The target is the HigA family addiction module antitoxin, with this sequence: MTTTGAEGLGGMRVPKDREPTHPGEMLKEEFLVPLGITQREFAERIGVSYVRLNELVNGRRGVTPSTALRLARALGTSSEFWLRGQMVWDLYRALHDEREARALERIRPIAG

The starting binder is an antibody Fv, made of a heavy and a light variable domain: VH: QITLKESGPTLVKPTQTLTLTCTVSGFSLTDSSVHWIRQPPGKALEWLGVIFRFGKTVYNAAFMSRLTITKDNSKNQVVLTMNNMDPVDTATYYCARSRLGVNGLDYWGQGTLVTVSS VL: DIQMTQSPSSLSASVGDRVTITCKASQDIYNQLAWYQQKPGKAPKLLIYDATTRFTGVPDRFSGSGYGTDFTFTISSLQPEDIATYFCQQLNKPPFTFGQGTKLEIK

In silico complex, binder last:
Amino acid sequence: MTTTGAEGLGGMRVPKDREPTHPGEMLKEEFLVPLGITQREFAERIGVSYVRLNELVNGRRGVTPSTALRLARALGTSSEFWLRGQMVWDLYRALHDEREARALERIRPIAG
Amino acid sequence: QITLKESGPTLVKPTQTLTLTCTVSGFSLTDSSVHWIRQPPGKALEWLGVIFRFGKTVYNAAFMSRLTITKDNSKNQVVLTMNNMDPVDTATYYCARSRLGVNGLDYWGQGTLVTVSS
Amino acid sequence: DIQMTQSPSSLSASVGDRVTITCKASQDIYNQLAWYQQKPGKAPKLLIYDATTRFTGVPDRFSGSGYGTDFTFTISSLQPEDIATYFCQQLNKPPFTFGQGTKLEIK
């Protein structure tokens, strides 16, 4: 990698040297655990299954627009907060995926 | 290699304040959470609290009035402070890591025995 | 607080035996349970998380099952190096409490 710190496609701030926080981890550690709300209670509050919420907080499932709206409503955040976290996570994973990295290396910039 | 190591005094007098430092290596405190746990001799493990990667803390209510957990990400250190020590607080104190994808404490320090006696 | 009760408190078994340890939560913790092995004078090591998922590098003879309040940890064929105390921990709600432990000895 030719850059340090946050870098991404089109100049977005995506950390290149360390894994960003998954939005599910953010949900668990910054909201649910400190507030004493269990995953089951929160899943019921936002209308999703326990399994789906458990997968989200463990990083096995991403935040969709529908989930971001539900999180924002329940927690008093913007939906953008959750979607930006997911975007950063997804871009980080794509940049560190060997197949994707090889494919991106084959793309030639338009002469500049 | 991932390591955690507890350091601090091994003998403390009743009423004194205990300060323990957990020094981590092989991972960043910005990427993982650190828990503190203690084990009185021959007894069960007791969960004391956690400091999450962004600095938020959650404490066991039984200890909350006298327990503080802080960290310095740049020094790779997590600090436990426990006020008003009593002989019943004699225990081995551990720090342990948790991270995304593993719902458990995946790496533990070797522990440090703290004896509280007059 | 969620109480975690292990059974038995201790047990003796022969090499090759199937060993079963149970852990009961005082309220529903779903799959939010971990199992640890602690050898004398050493820190605990994570064996199982999410009730059934084996941690990296843990031998296949160790397994976990259960959901809700009743959980089981099994060693399918006991080995000499498995002498230890085993603990469960709930991770559903703080404080993240441990069971009192089960001391396993070889006959």

The site centres on a helical stretch of the target running from Glu25 to Pro34. It also takes in the preceding loop, from Arg18 to His22, along with Thr38 to Arg40, Tyr50, the region around Asn58, and Trp89. Binder residues carry the prefix H: for the heavy chain or L: for the light chain, and residues without a prefix belong to the target. Numbering is sequential along each chain and follows no antibody convention. Every structure and every verdict on binding here is computed, not measured.

In the starting model, the heavy chain meets a run of acidic side chains. H:Arg53 forms a salt bridge with Glu25, H:Ser33 hydrogen-bonds to Glu29, and H:Lys56 pairs with Glu30. Nearby, H:Phe52, H:Val58, L:Pro94 and L:Phe96 gather around the nonpolar Val33. From CDR-H3, H:Leu100 rests among His22, Glu25, Asn58, Gly59 and Trp89, while CDR-L1 faces Arg40 and Tyr50. Each mutant is made from the best design so far, called the baseline, and compared with it.

Consider H:p.Leu100Tyr. Relative to the baseline, the predicted affinity for the target is sharply lowered. The leucine lies where His22 and Glu25 come together with Asn58, Gly59 and Trp89, and with tyrosine in its place the model finds no reliable way to dock the binder. A longer, rigid side chain ending in a hydroxyl may fit this space poorly, though there are no dependable new contacts to check that against. The leucine stays.

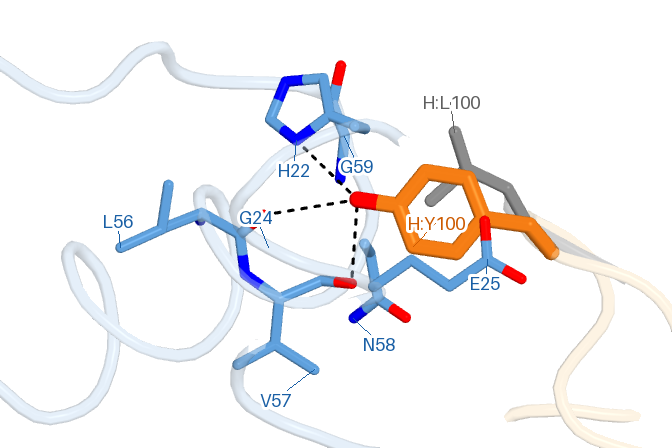
H:p.Leu100Tyr is shown near target His22, Glu25, Asn58 and Gly59, with the old side chain in gray, the new one in orange and target residues in blue. Only one of the repeated predictions is pictured each time, with dashes for its possible hydrogen bonds; the text follows the consensus of the predictions, so the two can differ.

The L:p.Asn31Met mutation severely compromises predicted affinity. In CDR-L1, the asparagine hydrogen-bonds to Tyr50, whereas the methionine mutant cannot be placed on the target with confidence. Methionine is longer and lacks the amide that makes asparagine a good partner for a tyrosine hydroxyl, so the loss of that polar contact is a plausible cause. The starting design remains the baseline.

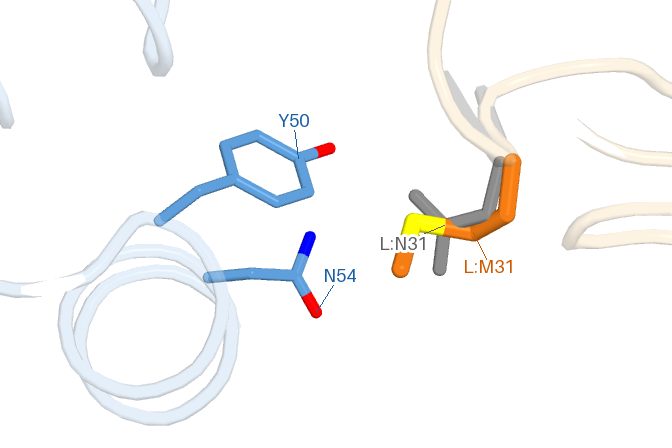
L:p.Asn31Met is shown with target Tyr50 and Asn54.

Here's my read on H:p.Thr30Ile: a large gain in predicted affinity. The threonine, in CDR-H1, only grazes Arg18, but isoleucine packs against it. Although arginine is charged at its tip, its stem is a chain of methylene groups, and a larger nonpolar neighbour probably covers that surface better. H:Arg53 also picks up packing against Glu25, so some of the benefit may be indirect. This mutant becomes the baseline.

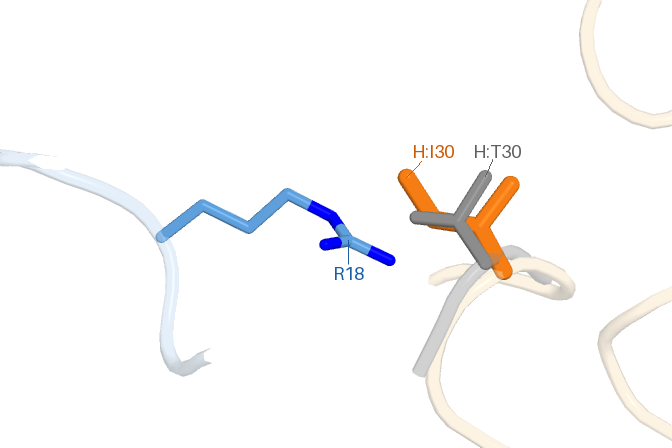
H:p.Thr30Ile is shown beside target Arg18.

What is modeled in this case is H:p.Ser33Thr together with H:p.Gly101Ala, and the pair appears to impair binding greatly. In the baseline, the CDR-H1 serine hydrogen-bonds to Glu29, and the CDR-H3 glycine lies just within reach of Asn58 and Arg60. The double mutant yields no trustworthy complex. Each mutation adds only a methyl group, which could crowd the bond to Glu29 in one case or restrict the loop's backbone in the other. Their effects cannot be separated, and neither is kept.

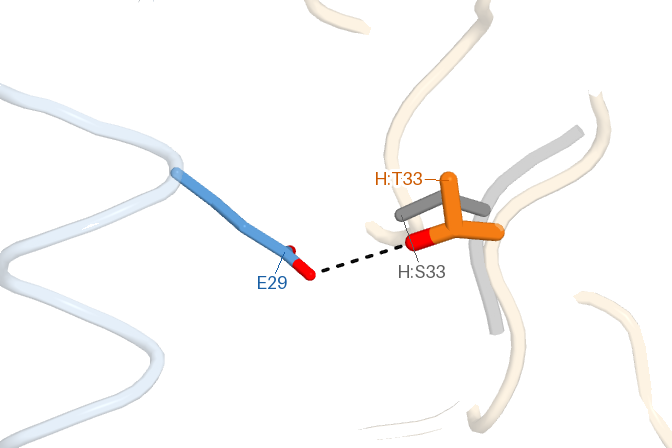
H:p.Ser33Thr is shown with target Glu29.

Consider H:p.Asp31His, in CDR-H1. Compared with the baseline, its computed affinity is lowered. The aspartate forms a salt bridge with Arg18, while histidine lies against the neighbouring Glu19 instead. Across the interface, a hydrogen bond from L:Tyr30 to Arg40 also disappears. The new packing seems too little to repay those polar contacts in this setting, and the baseline is unchanged.

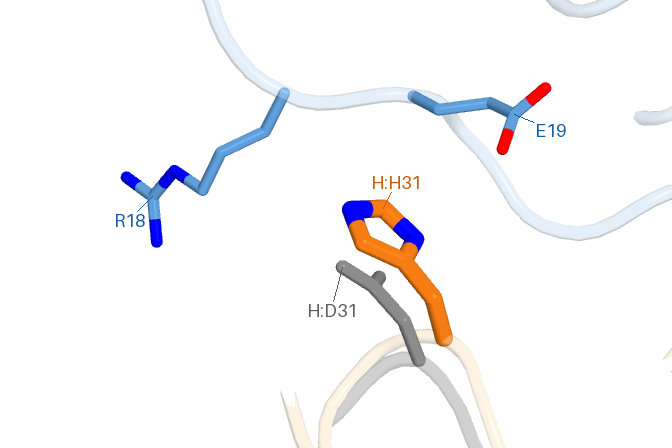
H:p.Asp31His is shown with target Arg18 and Glu19.

The H:p.Val58Leu mutation is predicted to weaken binding drastically. This CDR-H2 valine sits against Val33 and Pro34, and with leucine there the binder's placement becomes uncertain. Both side chains are hydrophobic, but leucine reaches farther and branches one carbon later. The likely lesson is that shape matters on this patch, even for a substitution that looks conservative. The valine is retained.

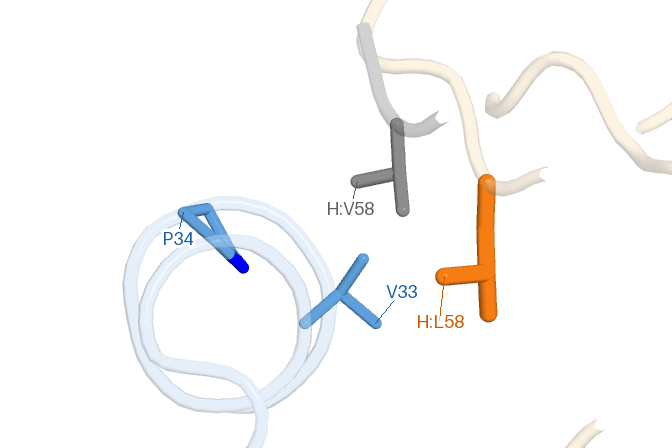
H:p.Val58Leu is shown with target Val33 and Pro34.

My read on H:p.Val58Leu combined with H:p.Leu100Asp is a heavy loss in predicted affinity. The pair alters both the contact with Val33 and Pro34 and the packing around His22 and Trp89, and no convincing bound arrangement emerges. Aspartate would put a negative charge near Glu25, which looks unfavourable on chemical grounds. However, the mutation at H:58 is very damaging by itself, so this mutant cannot establish what the aspartate costs. Both mutations are dropped.

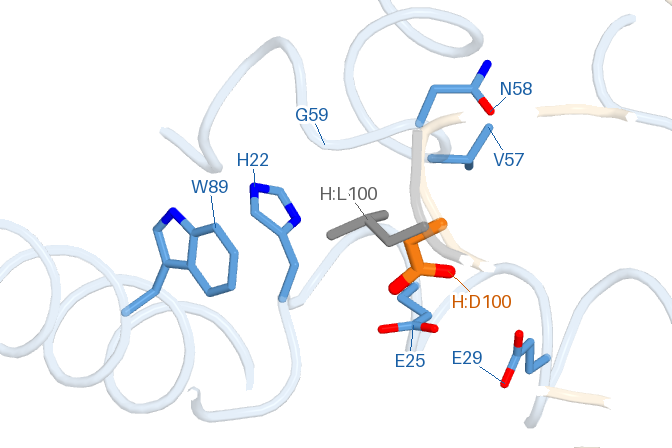
H:p.Leu100Asp is overlaid on the earlier design's pose, near target His22, Glu25, Asn58 and Trp89.

Modeled here is H:p.Phe54Leu, and it appears to enhance binding to the target. The CDR-H2 phenylalanine touches Thr21, Met26 and Glu30. Leucine lets go of Thr21 but keeps the others, and the adjacent H:Arg53 gains a hydrogen bond to the backbone of Glu19. There are losses too: H:Phe52 leaves Pro34, and H:Lys56 gives up both its salt bridge to Glu30 and its hydrogen bond to that residue's backbone. The smaller side chain may let the loop settle more comfortably, but the contacts alone do not explain the net gain. The mutation joins H:p.Thr30Ile in the baseline.

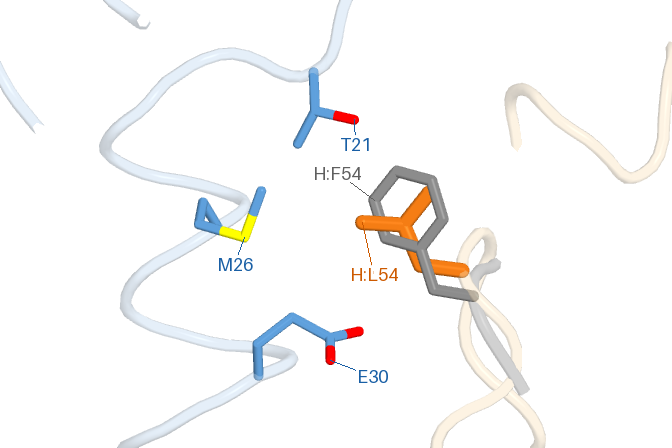
H:p.Phe54Leu is shown with target Thr21, Met26 and Glu30.

Consider H:p.Asp31His again, on this updated baseline. Predicted affinity is neither appreciably raised nor lowered. Histidine packs against Glu19 as before, but the aspartate it replaces now only brushes Arg18 and Glu19. With no salt bridge left to sacrifice, the exchange probably costs less, which illustrates how a mutation's effect can depend on its background. The baseline stays as it is.

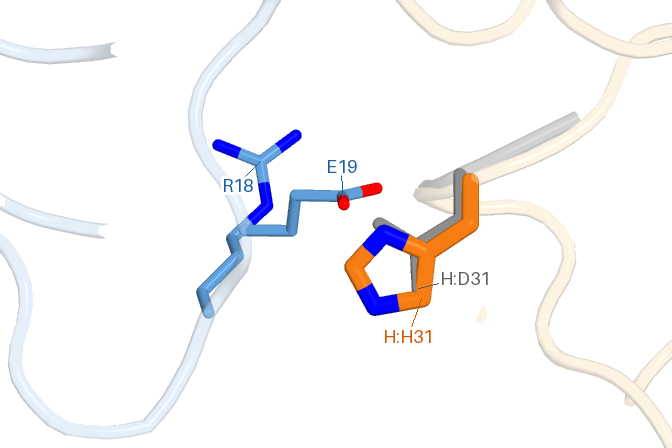
H:p.Asp31His is shown beside target Arg18 and Glu19.

Together, the H:p.Asp31Gly and H:p.Leu100Phe mutations compromise modeled affinity. Glycine makes no lasting contact where aspartate lightly touches Arg18 and Glu19. Phenylalanine meets the same target residues as leucine, including Trp89, but H:Ser33 loses its hydrogen bond to Glu29. Either a more flexible CDR-H1 or a bulkier CDR-H3 could be responsible, and this mutant alone cannot distinguish them. Neither mutation is carried forward.

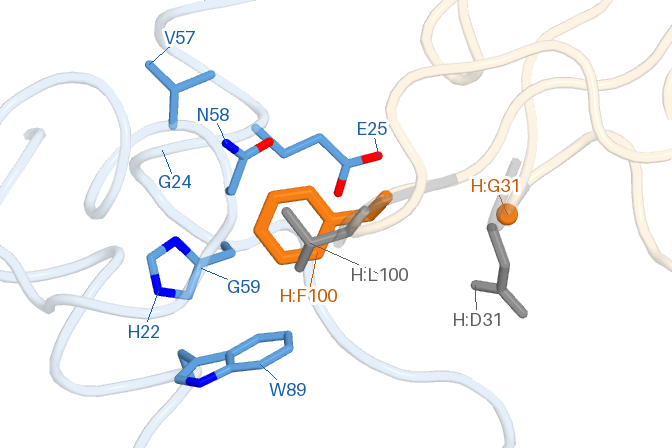
The mutant with H:p.Leu100Phe and H:p.Asp31Gly is shown with target His22, Glu25, Asn58, Gly59 and Trp89.

Here's my read on H:p.Leu100Phe by itself: a loss in predicted affinity. The ring keeps leucine's contacts with His22, Glu25, Asn58 and Gly59 but misses Trp89, and the bond between H:Ser33 and Glu29 is lost again. Phenylalanine is therefore enough to disturb that bond without the glycine mutation. Taken with the tyrosine mutant, this suggests that the site accommodates a branched aliphatic side chain better than an aromatic ring. H:Leu100 remains.

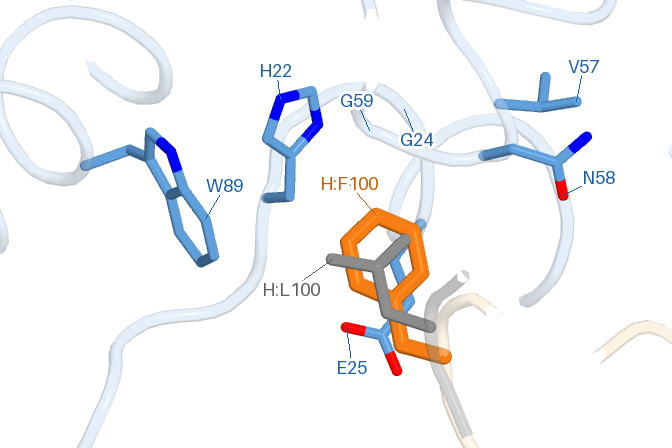
H:p.Leu100Phe is shown among target His22, Glu25, Asn58, Gly59 and Trp89.

When H:p.Asn103His is modeled, it appears to impair binding severely. In the baseline, this CDR-H3 asparagine hydrogen-bonds to Lys28, while the mutant has no well-defined position on the target. An amide oxygen is a good acceptor for lysine, and the larger histidine ring may be unable to offer the same geometry. The asparagine is kept.

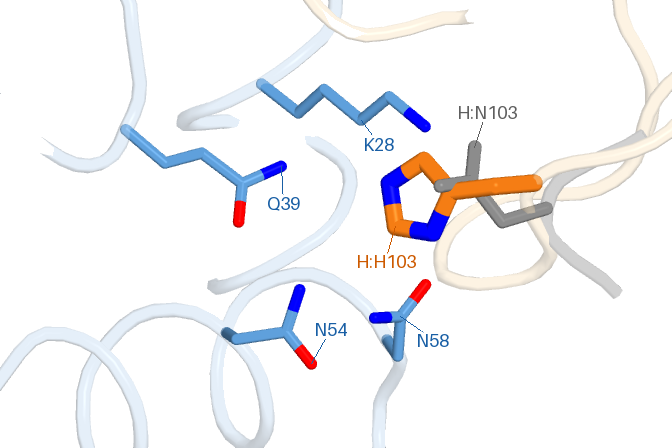
H:p.Asn103His is overlaid on the earlier design's pose, with target Lys28, Gln39, Asn54 and Asn58.

Consider H:p.Asp31His paired with L:p.Tyr30Ser. Relative to the baseline, predicted affinity is raised. Histidine again replaces the aspartate's glancing contacts with packing against Glu19. In CDR-L1, the tyrosine lies against Arg40 and Tyr50, whereas serine hydrogen-bonds to Arg40 while still touching Tyr50. L:Asp28 also gains a salt bridge with Arg40, perhaps because removing the ring gives the arginine access to polar partners. Since the histidine alone makes little difference on this baseline, the serine is the likelier source of the gain, although it is not tested alone and the two may cooperate. Both mutations enter the baseline.

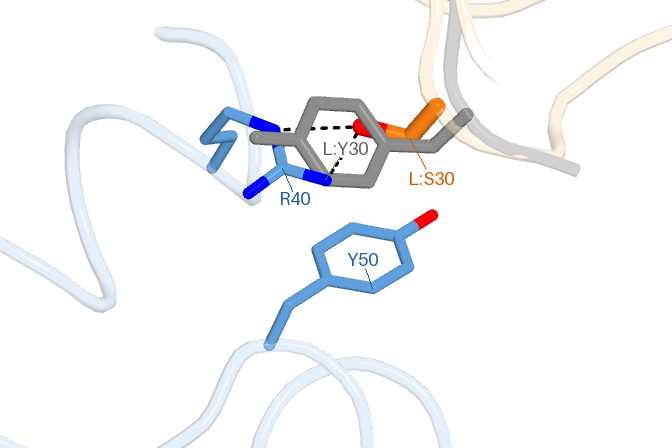
L:p.Tyr30Ser is shown with target Arg40 and Tyr50.

The L:p.Asn31Phe mutation greatly reduces computed affinity. The asparagine both hydrogen-bonds to Tyr50 and packs against it. Phenylalanine touches Tyr50 and Asn54, but its side chain cannot make the hydrogen bond. The binder shifts on the target, and the bonds from H:Asn103 to Lys28 and from L:Gln32 to Gln39 are lost. As with methionine, a larger nonpolar residue seems a poor substitute for the small amide, and the baseline holds.

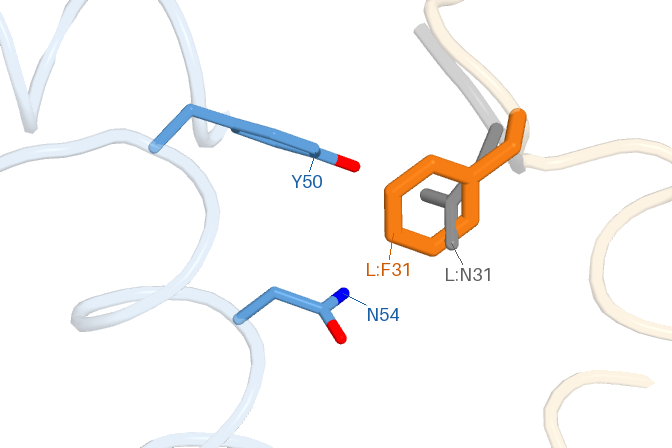
L:p.Asn31Phe is shown with target Tyr50 and Asn54.

My read on H:p.Arg53Glu is a steep fall in expected affinity. The CDR-H2 arginine forms a salt bridge with Glu25, lies against Thr21 and hydrogen-bonds to the backbone of Glu19. With glutamate, the model gives no dependable complex. The shorter side chain cannot donate that hydrogen bond, and its reversed charge is probably repelled by this acidic surface. The arginine stays.

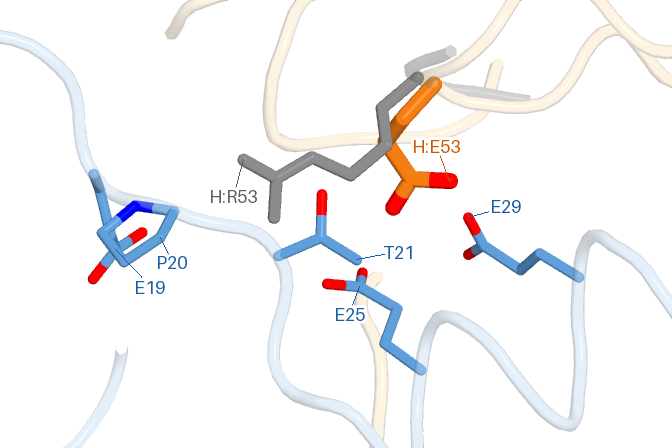
H:p.Arg53Glu is overlaid on the earlier design's pose, with target Glu19, Thr21, Glu25 and Glu29.

The best design overall carries H:p.Thr30Ile, H:p.Asp31His, H:p.Phe54Leu and L:p.Tyr30Ser. Its interface is modeled with confidence, and it is predicted to bind far better than the starting antibody.

Its sequence is: VH: QITLKESGPTLVKPTQTLTLTCTVSGFSLIHSSVHWIRQPPGKALEWLGVIFRLGKTVYNAAFMSRLTITKDNSKNQVVLTMNNMDPVDTATYYCARSRLGVNGLDYWGQGTLVTVSS VL: DIQMTQSPSSLSASVGDRVTITCKASQDISNQLAWYQQKPGKAPKLLIYDATTRFTGVPDRFSGSGYGTDFTFTISSLQPEDIATYFCQQLNKPPFTFGQGTKLEIK

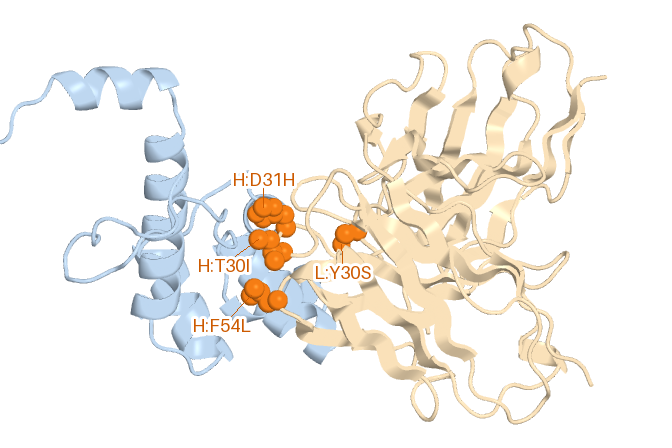
The whole final complex is shown with the target in pale blue, the binder in pale orange and the side chains that differ from the start as orange spheres.

For this target, the predictions favor a binder with well-placed polar partners: a positive H:Arg53 for Glu25, and small hydrogen-bonding side chains in H:Ser33 for Glu29, H:Asn103 for Lys28 and L:Asn31 for Tyr50. The nonpolar contacts that were varied do best with aliphatic side chains of a particular size, namely valine at H:58 against Val33 and Pro34, leucine at H:100 by His22 and Trp89, and leucine at H:54 against Met26. The target's arginines offer room for improvement, with isoleucine at H:30 covering Arg18 and, in a design that also has H:His31, serine at L:30 joining L:Asp28 at Arg40.

The predictions argue against aromatic rings at H:100, the longer leucine at H:58, large nonpolar residues at L:31, histidine at H:103, a negative charge at H:53, and enlarging H:33 and H:101 together. They favor keeping those positions intact while adjusting the side chains around them, and judging each mutation in the background where it will be used.